Biochemist: The target is a DUF6455 domain-containing protein from Hyphomicrobiales.

Target sequence: MRVDTIDERLALFRQMMIRAGFDPQFPLIPDEALRAGAQRCLGCQSGEECRDWLRQAEPGAPVPDFCRNAAHFAEWAAGQVTVEQDALDEAVHSLDR

Starting binder: SEALRMFMRIARHRGYLWSEKGLEKLIRFFELMLERGPSEEERKEILEIIKELRRILRRKRAQ

Predicted complex (target, then binder):
């Protein structure tokens, strides 16, 4: 029986965030929410399912329901897209002048 | 430009997350950048991205 180190589990959290559409270097997520998501992953019993999904899921596949962060990732991705769309509206507007 | 590089990165990595309306606006942004006379290298990159964004948009419309 193998037990993940803290570092190994946090790497899975980071990989899942990337697959959900985030750059962990520049997330638009409150630090409190990000920390809570990492802690949910540290306590998670689904590490092998997580690794299996990361190996074979296509880009754009939704994070599966076994992940305690799946709904949070979806909410965070929607928020990031909203911010990016607002930035795009500003950029397009300045080009039309 | 900085804005061009940012939206190229967004399109390549997160384009599939955008709504149909959002993708239409993103394509328009790249079309406007083509009108501003980019370098030949930038032009090739922009055209490639527009092609991929249109592919994504077609898939979303088919659902």
């Amino acid at each position: 029986m193998r037990v993940d180190t803290i570092d190994e589990r946090l790497a899975l959290f980071r990989q899942m965030m990337i697959r959900a559409g985030f750059d962990p270097q520049f997330p638009l997520i409150p630090d409190e929410a990000l920390r809570a998501g990492a802690q949910r992953c540290l306590g998670c019993q689904s590490g092998e399912e997580c690794r299996d999904w990361l190996r074979q899921a296509e880009p754009g596949a939704p994070v599966p329901d076994f992940c305690r962060n799946a709904a949070h990732f979806a909410e965070w991705a929607a928020g990031q897209v909203t911010v990016e769309q607002d930035a795009l509206d500003e950029a397009v507007h300045s080009l039309d002048r | 430009s900085e804005a061009l590089r940012m939206f190229m990165r967004i399109a390549r990595h997160r384009g599939y997350l955008w709504s149909e309306k959002g993708l239409e606006k993103l394509i328009r942004f790249f079309e406007l950048m083509l009108e501003r006379g980019p370098s030949e290298e930038e032009r090739k990159e922009i055209l490639e991205i527009i092609k991929e964004l249109r592919r994504i948009l077609r898939r979303k419309r088919a659902q």

Structural biologist: Every structure and effect here is computed rather than measured, with each outcome resting on how a structure prediction model scores the interface.

Biochemist: What does S19->Q do in the binder?

Structural biologist: It scores level with the starting design, which remains the parent, the best design so far. Serine and glutamine at this loop position both only graze target Q85. Binder F7 picks up target A91, with no evident benefit.

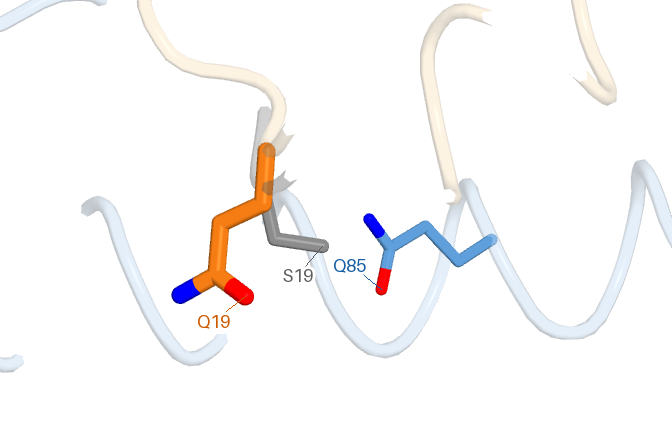
S19->Q beside target Q85, with the old side chain gray, the new one orange and target residues blue. These views use one predicted model apiece and draw its polar contacts as dashes; the discussion ignores those that don't recur across predictions.

Biochemist: And R36->L, in the second helix?

Structural biologist: That scores far below the parent. Arginine rests against target L95, and with leucine the binder has no reliable placement. The old contact doesn't explain why a nonpolar replacement does so poorly.

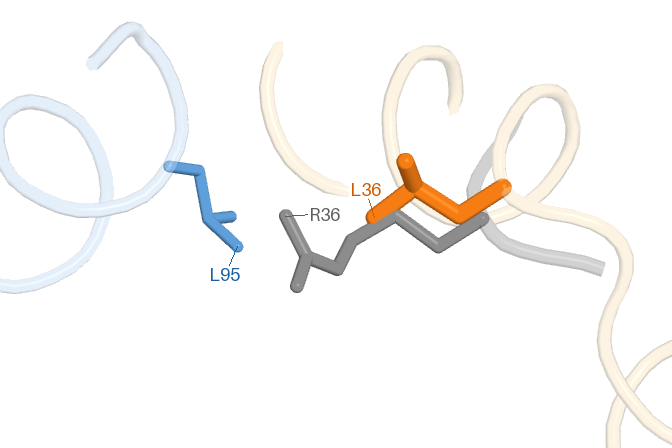
R36->L overlaid on the parent's pose, with target L95.

Biochemist: What about L32->K, one turn earlier?

Structural biologist: It also scores far below the parent. Leucine lies against target L95, while the lysine design cannot be positioned with confidence. A charge may be unwelcome on that nonpolar patch.

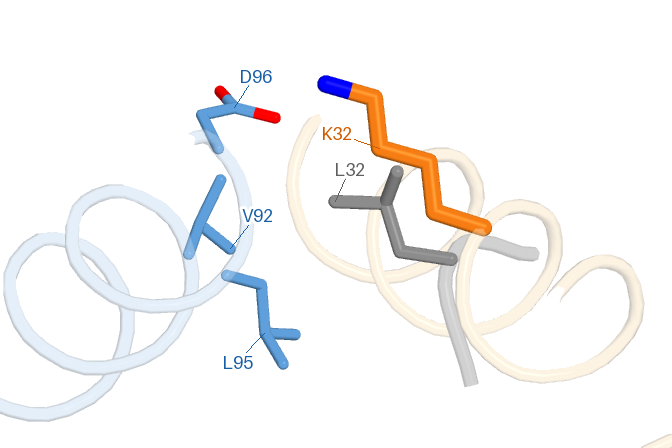
L32->K overlaid on the parent's pose, with target V92, L95 and D96.

Biochemist: How does W18->Y fare in the loop?

Structural biologist: This design scores above the parent and takes its place. Tryptophan covers target V81, E84, Q85 and L88. Tyrosine keeps V81 and Q85, gives up L88 and hydrogen-bonds to E84, so a ring with a hydroxyl seems to suit this partly acidic surface. Elsewhere, binder F7, H13 and K25 gain contact with target A91, D23 and L88, respectively, which may also contribute.

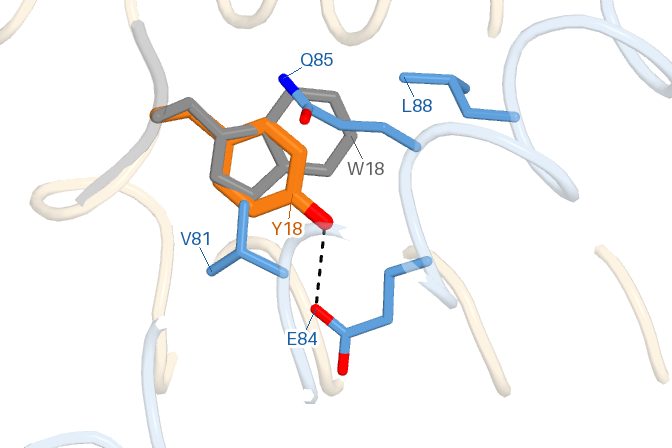
W18->Y among target V81, E84, Q85 and L88.

Biochemist: With Y18 in place, what does I10->L do?

Structural biologist: It scores below the parent. Both side chains reach from the first helix to target E84, and binder R14 even gains hydrogen bonds to target Q80 and the backbone of A77. The contacts leave the drop unexplained.

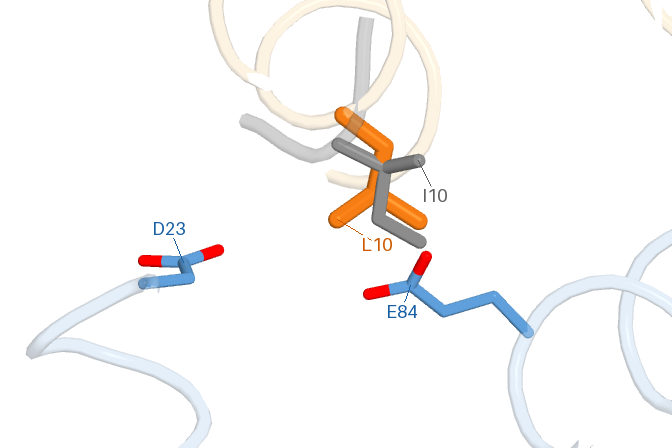
I10->L near target D23 and E84.

Biochemist: And F29->A, in the second helix?

Structural biologist: Alanine scores far below the parent. The phenylalanine ring spans target L88, A91 and L95, whereas alanine only brushes L88, V92 and L95, probably leaving this hydrophobic helix face poorly covered. Binder H13 loses target D23 and binder K25 loses target V92, although binder R14 gains a salt bridge to D23.

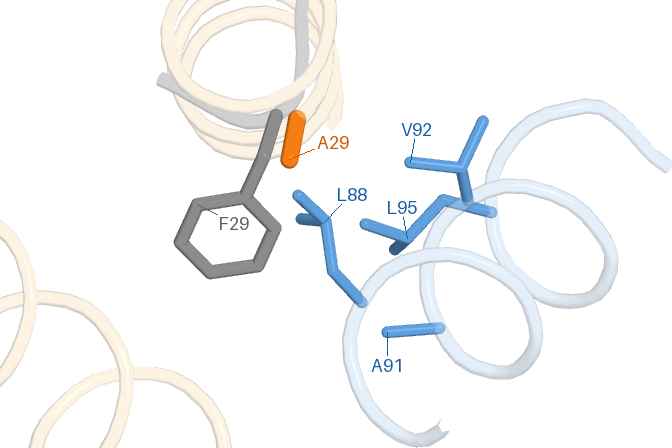
F29->A facing target L88, A91, V92 and L95.

Biochemist: What happens with H13->K, in the first helix?

Structural biologist: It scores far below the parent. Histidine sits against target D23. Lysine might seem a natural partner for that acid, but the prediction yields no dependable complex, so a nearby opposite charge is apparently not enough.

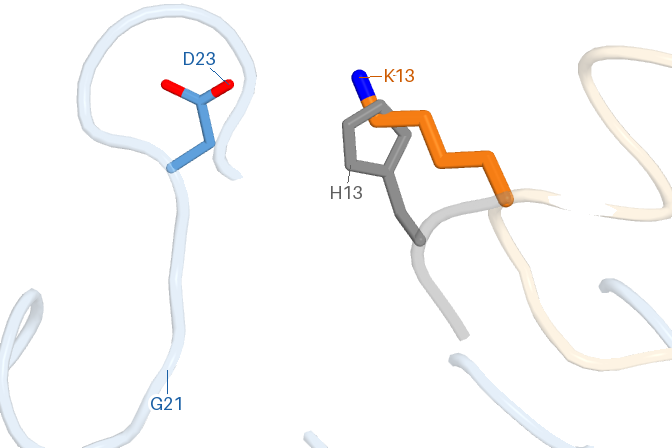
H13->K near target G21 and D23.

Biochemist: How about L17->Y, further along that helix?

Structural biologist: The two designs score alike, so leucine stays. It only skims target A20, A77 and V81, while tyrosine settles against A20 and A77 and hydrogen-bonds to the A20 backbone. Extra contact need not improve a design.

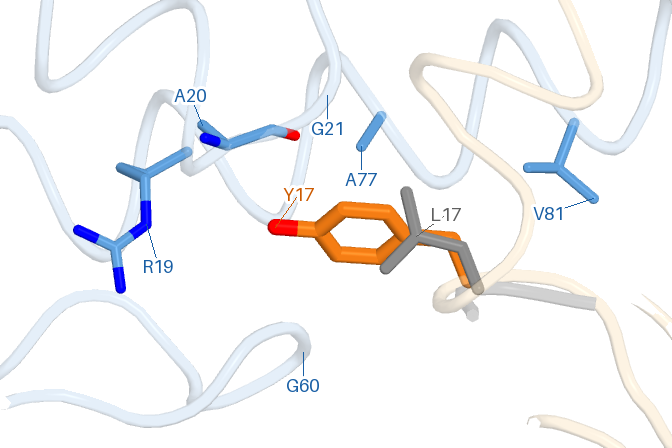
L17->Y with nearby target residues, including A20, A77 and V81.

Biochemist: Back in the loop, what does Y18->N give?

Structural biologist: A design that scores far below the parent, with no trustworthy placement. Asparagine can form hydrogen bonds, but it is probably too short to reproduce tyrosine's bond to target E84, and it has no ring to cover V81 and Q85.

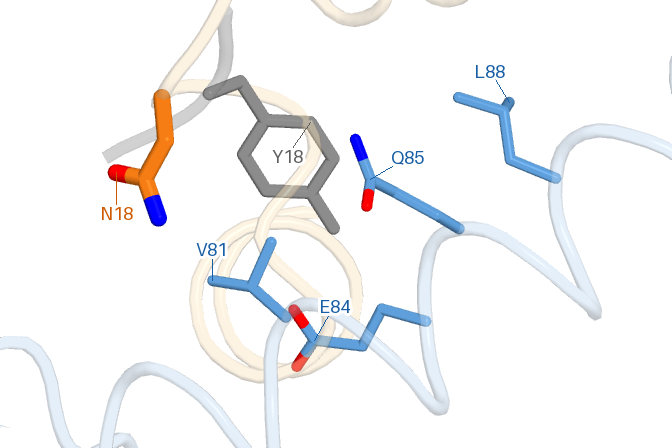
Y18->N overlaid on the parent's pose, with target V81, E84, Q85 and L88.

Biochemist: And R14->K, in the first helix?

Structural biologist: It scores on a par with the parent, which keeps arginine. Lysine preserves the salt bridge to target E84 and the hydrogen bond to the G21 backbone, which may be what matters here. It adds a hydrogen bond to target Q80, while small packing contacts come and go elsewhere.

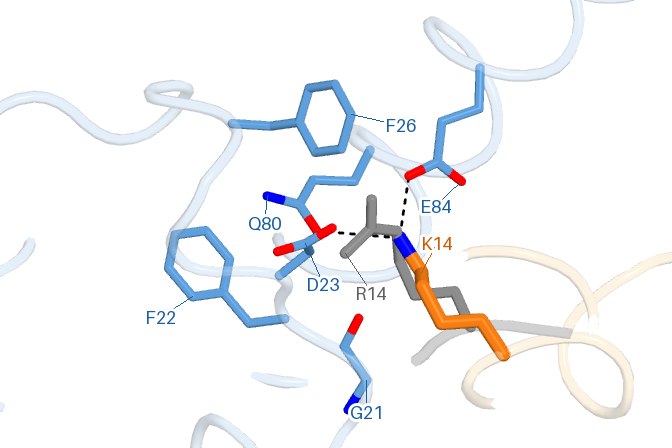
R14->K with nearby target residues, including G21, Q80 and E84.

Biochemist: What about Y18->S?

Structural biologist: Serine scores far below the parent, and the binder's position becomes uncertain. Together with the asparagine result, this suggests that a polar group alone cannot replace a ring that lies on target V81 and Q85 and carries its hydroxyl out to E84.

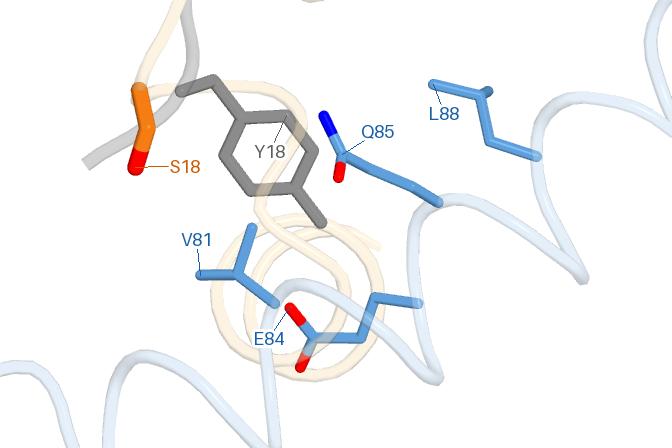
Y18->S overlaid on the parent's pose, with target V81, E84, Q85 and L88.

Biochemist: How does Y16->H do, late in the first helix?

Structural biologist: It scores above the parent and is carried forward. Both rings lean on G60 in a target loop. The smaller one may fit that backbone more comfortably, but the contacts show no difference that explains the gain.

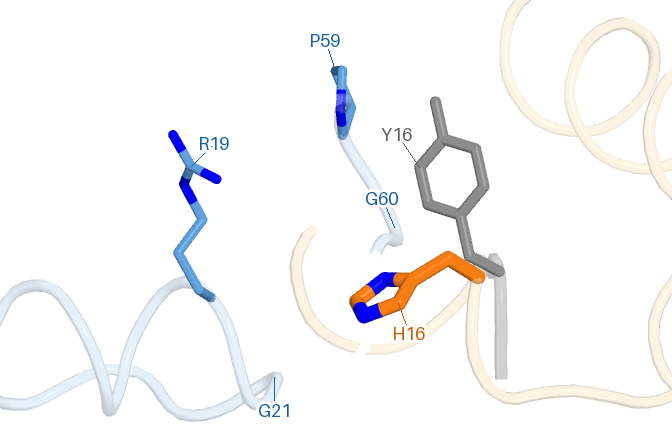
Y16->H near target R19, G21, P59 and G60.

Biochemist: And E20->I, at the start of the second helix?

Structural biologist: That scores about even with the parent and is not kept. Neither side chain makes a consistent contact with the target, which probably explains why removing the charge matters so little.

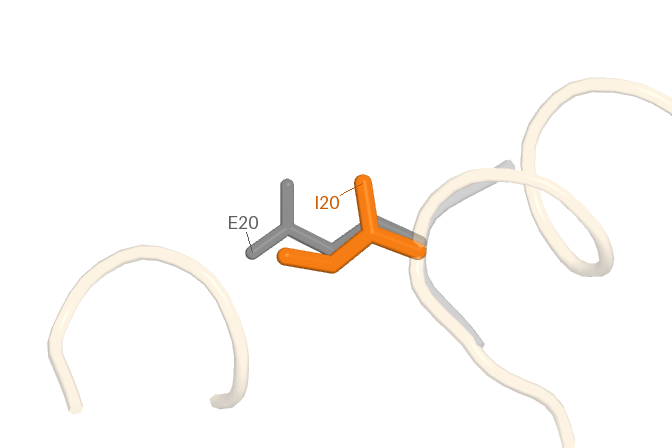
E20->I, with no target residue close enough to be drawn.

Biochemist: What does F29->S do?

Structural biologist: The design scores far below the parent and has no well-defined arrangement on the target. Small, polar serine is presumably a poor substitute for a ring spread across target L88, A91 and L95.

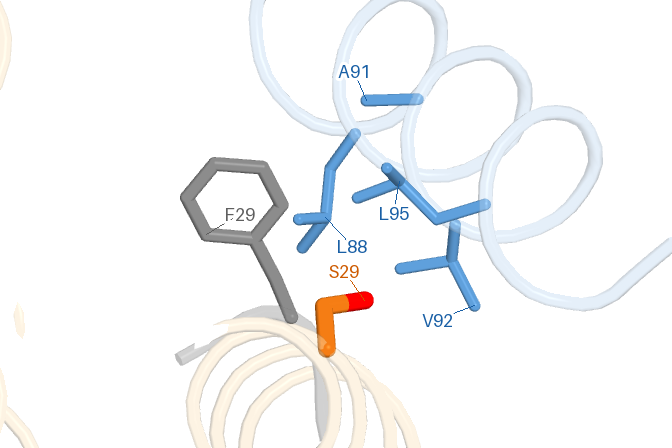
F29->S overlaid on the parent's pose, with target L88, A91, V92 and L95.

Biochemist: What about H13->F?

Structural biologist: Phenylalanine scores above the parent, making this design the new parent. It keeps histidine's contact with target D23 and adds target F22, while binder R14 and L17 gain packing against target E84 and V81, respectively. Given the lysine result, this site seems to favor an aromatic surface over a positive charge.

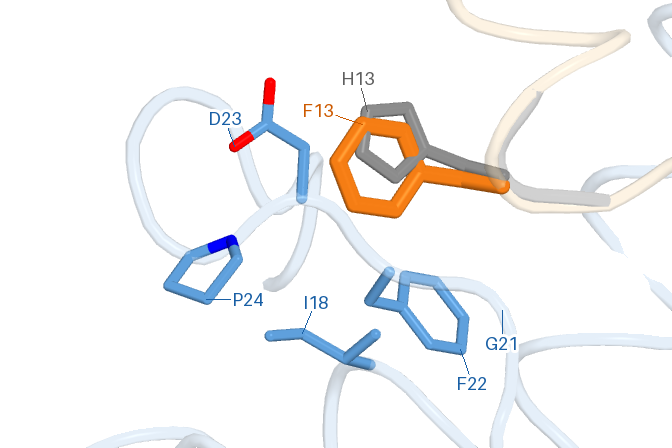
H13->F with nearby target residues, including F22 and D23.

Biochemist: And F29->V?

Structural biologist: It scores below the parent. Valine makes only glancing contact with target L88, A91, V92 and L95. Nearby contacts rearrange, with binder Y18 gaining target L88 and binder K25 losing its packing on target L88 and D89. The drop is smaller than those for alanine or serine in earlier parents, consistent with a need for both nonpolar character and bulk.

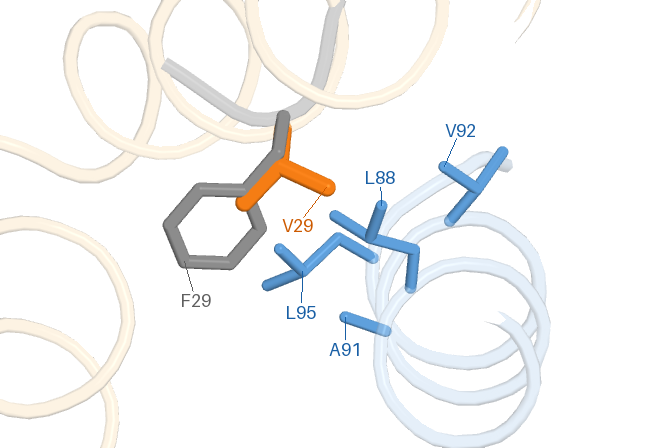
F29->V facing target L88, A91, V92 and L95.

Biochemist: How does G22->Q fare, in the second helix?

Structural biologist: It scores much the same as the parent, so glycine stays. Glycine hardly reaches target L88, while glutamine lies against target Q85. Binder R14 and L32 also gain contacts, but binder Y18 loses Q85 and binder L17 loses target V81, so the changes may cancel.

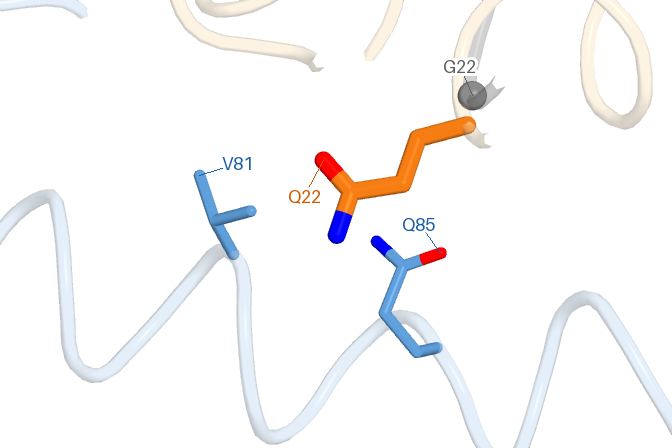
G22->Q near target V81 and Q85.

Biochemist: Which design is best overall?

Structural biologist: The one carrying the mutations H13->F/Y16->H/W18->Y. It scores far above the starting binder, and its interface is predicted with confidence.

Final binder: SEALRMFMRIARFRGHLYSEKGLEKLIRFFELMLERGPSEEERKEILEIIKELRRILRRKRAQ

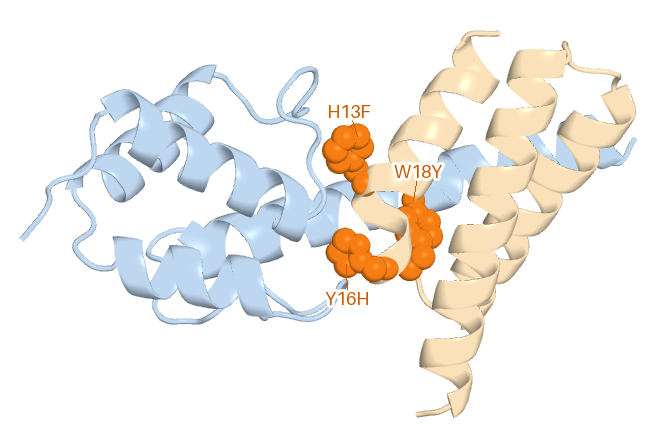
The final complex, with the target pale blue, the binder pale orange and the side chains of H13->F/Y16->H/W18->Y as orange spheres.

Biochemist: So what does this target want from a binder?

Structural biologist: The predictions favor broad nonpolar cover for the target helix face running from A87 to L95. Binder F29 supplies a large ring there, alongside F7, L26, L32, M33 and R36. At the edge, binder K25 and R28 form modelled salt bridges with target D89 and D96, though no mutation tests them.

Around target E84, the predictions favor tyrosine at binder position 18, isoleucine over leucine at 10, and either arginine or lysine at 14. Against the target's loops, they favor phenylalanine at binder position 13, beside target F22 and D23, and histidine at binder position 16, beside target G60.

They argue against shrinking binder F29, putting small polar residues at 18, lysine at 13 or 32, or leucine at 36. The mutations at binder positions 17, 19, 20 and 22 make little predicted difference, even when they add contacts.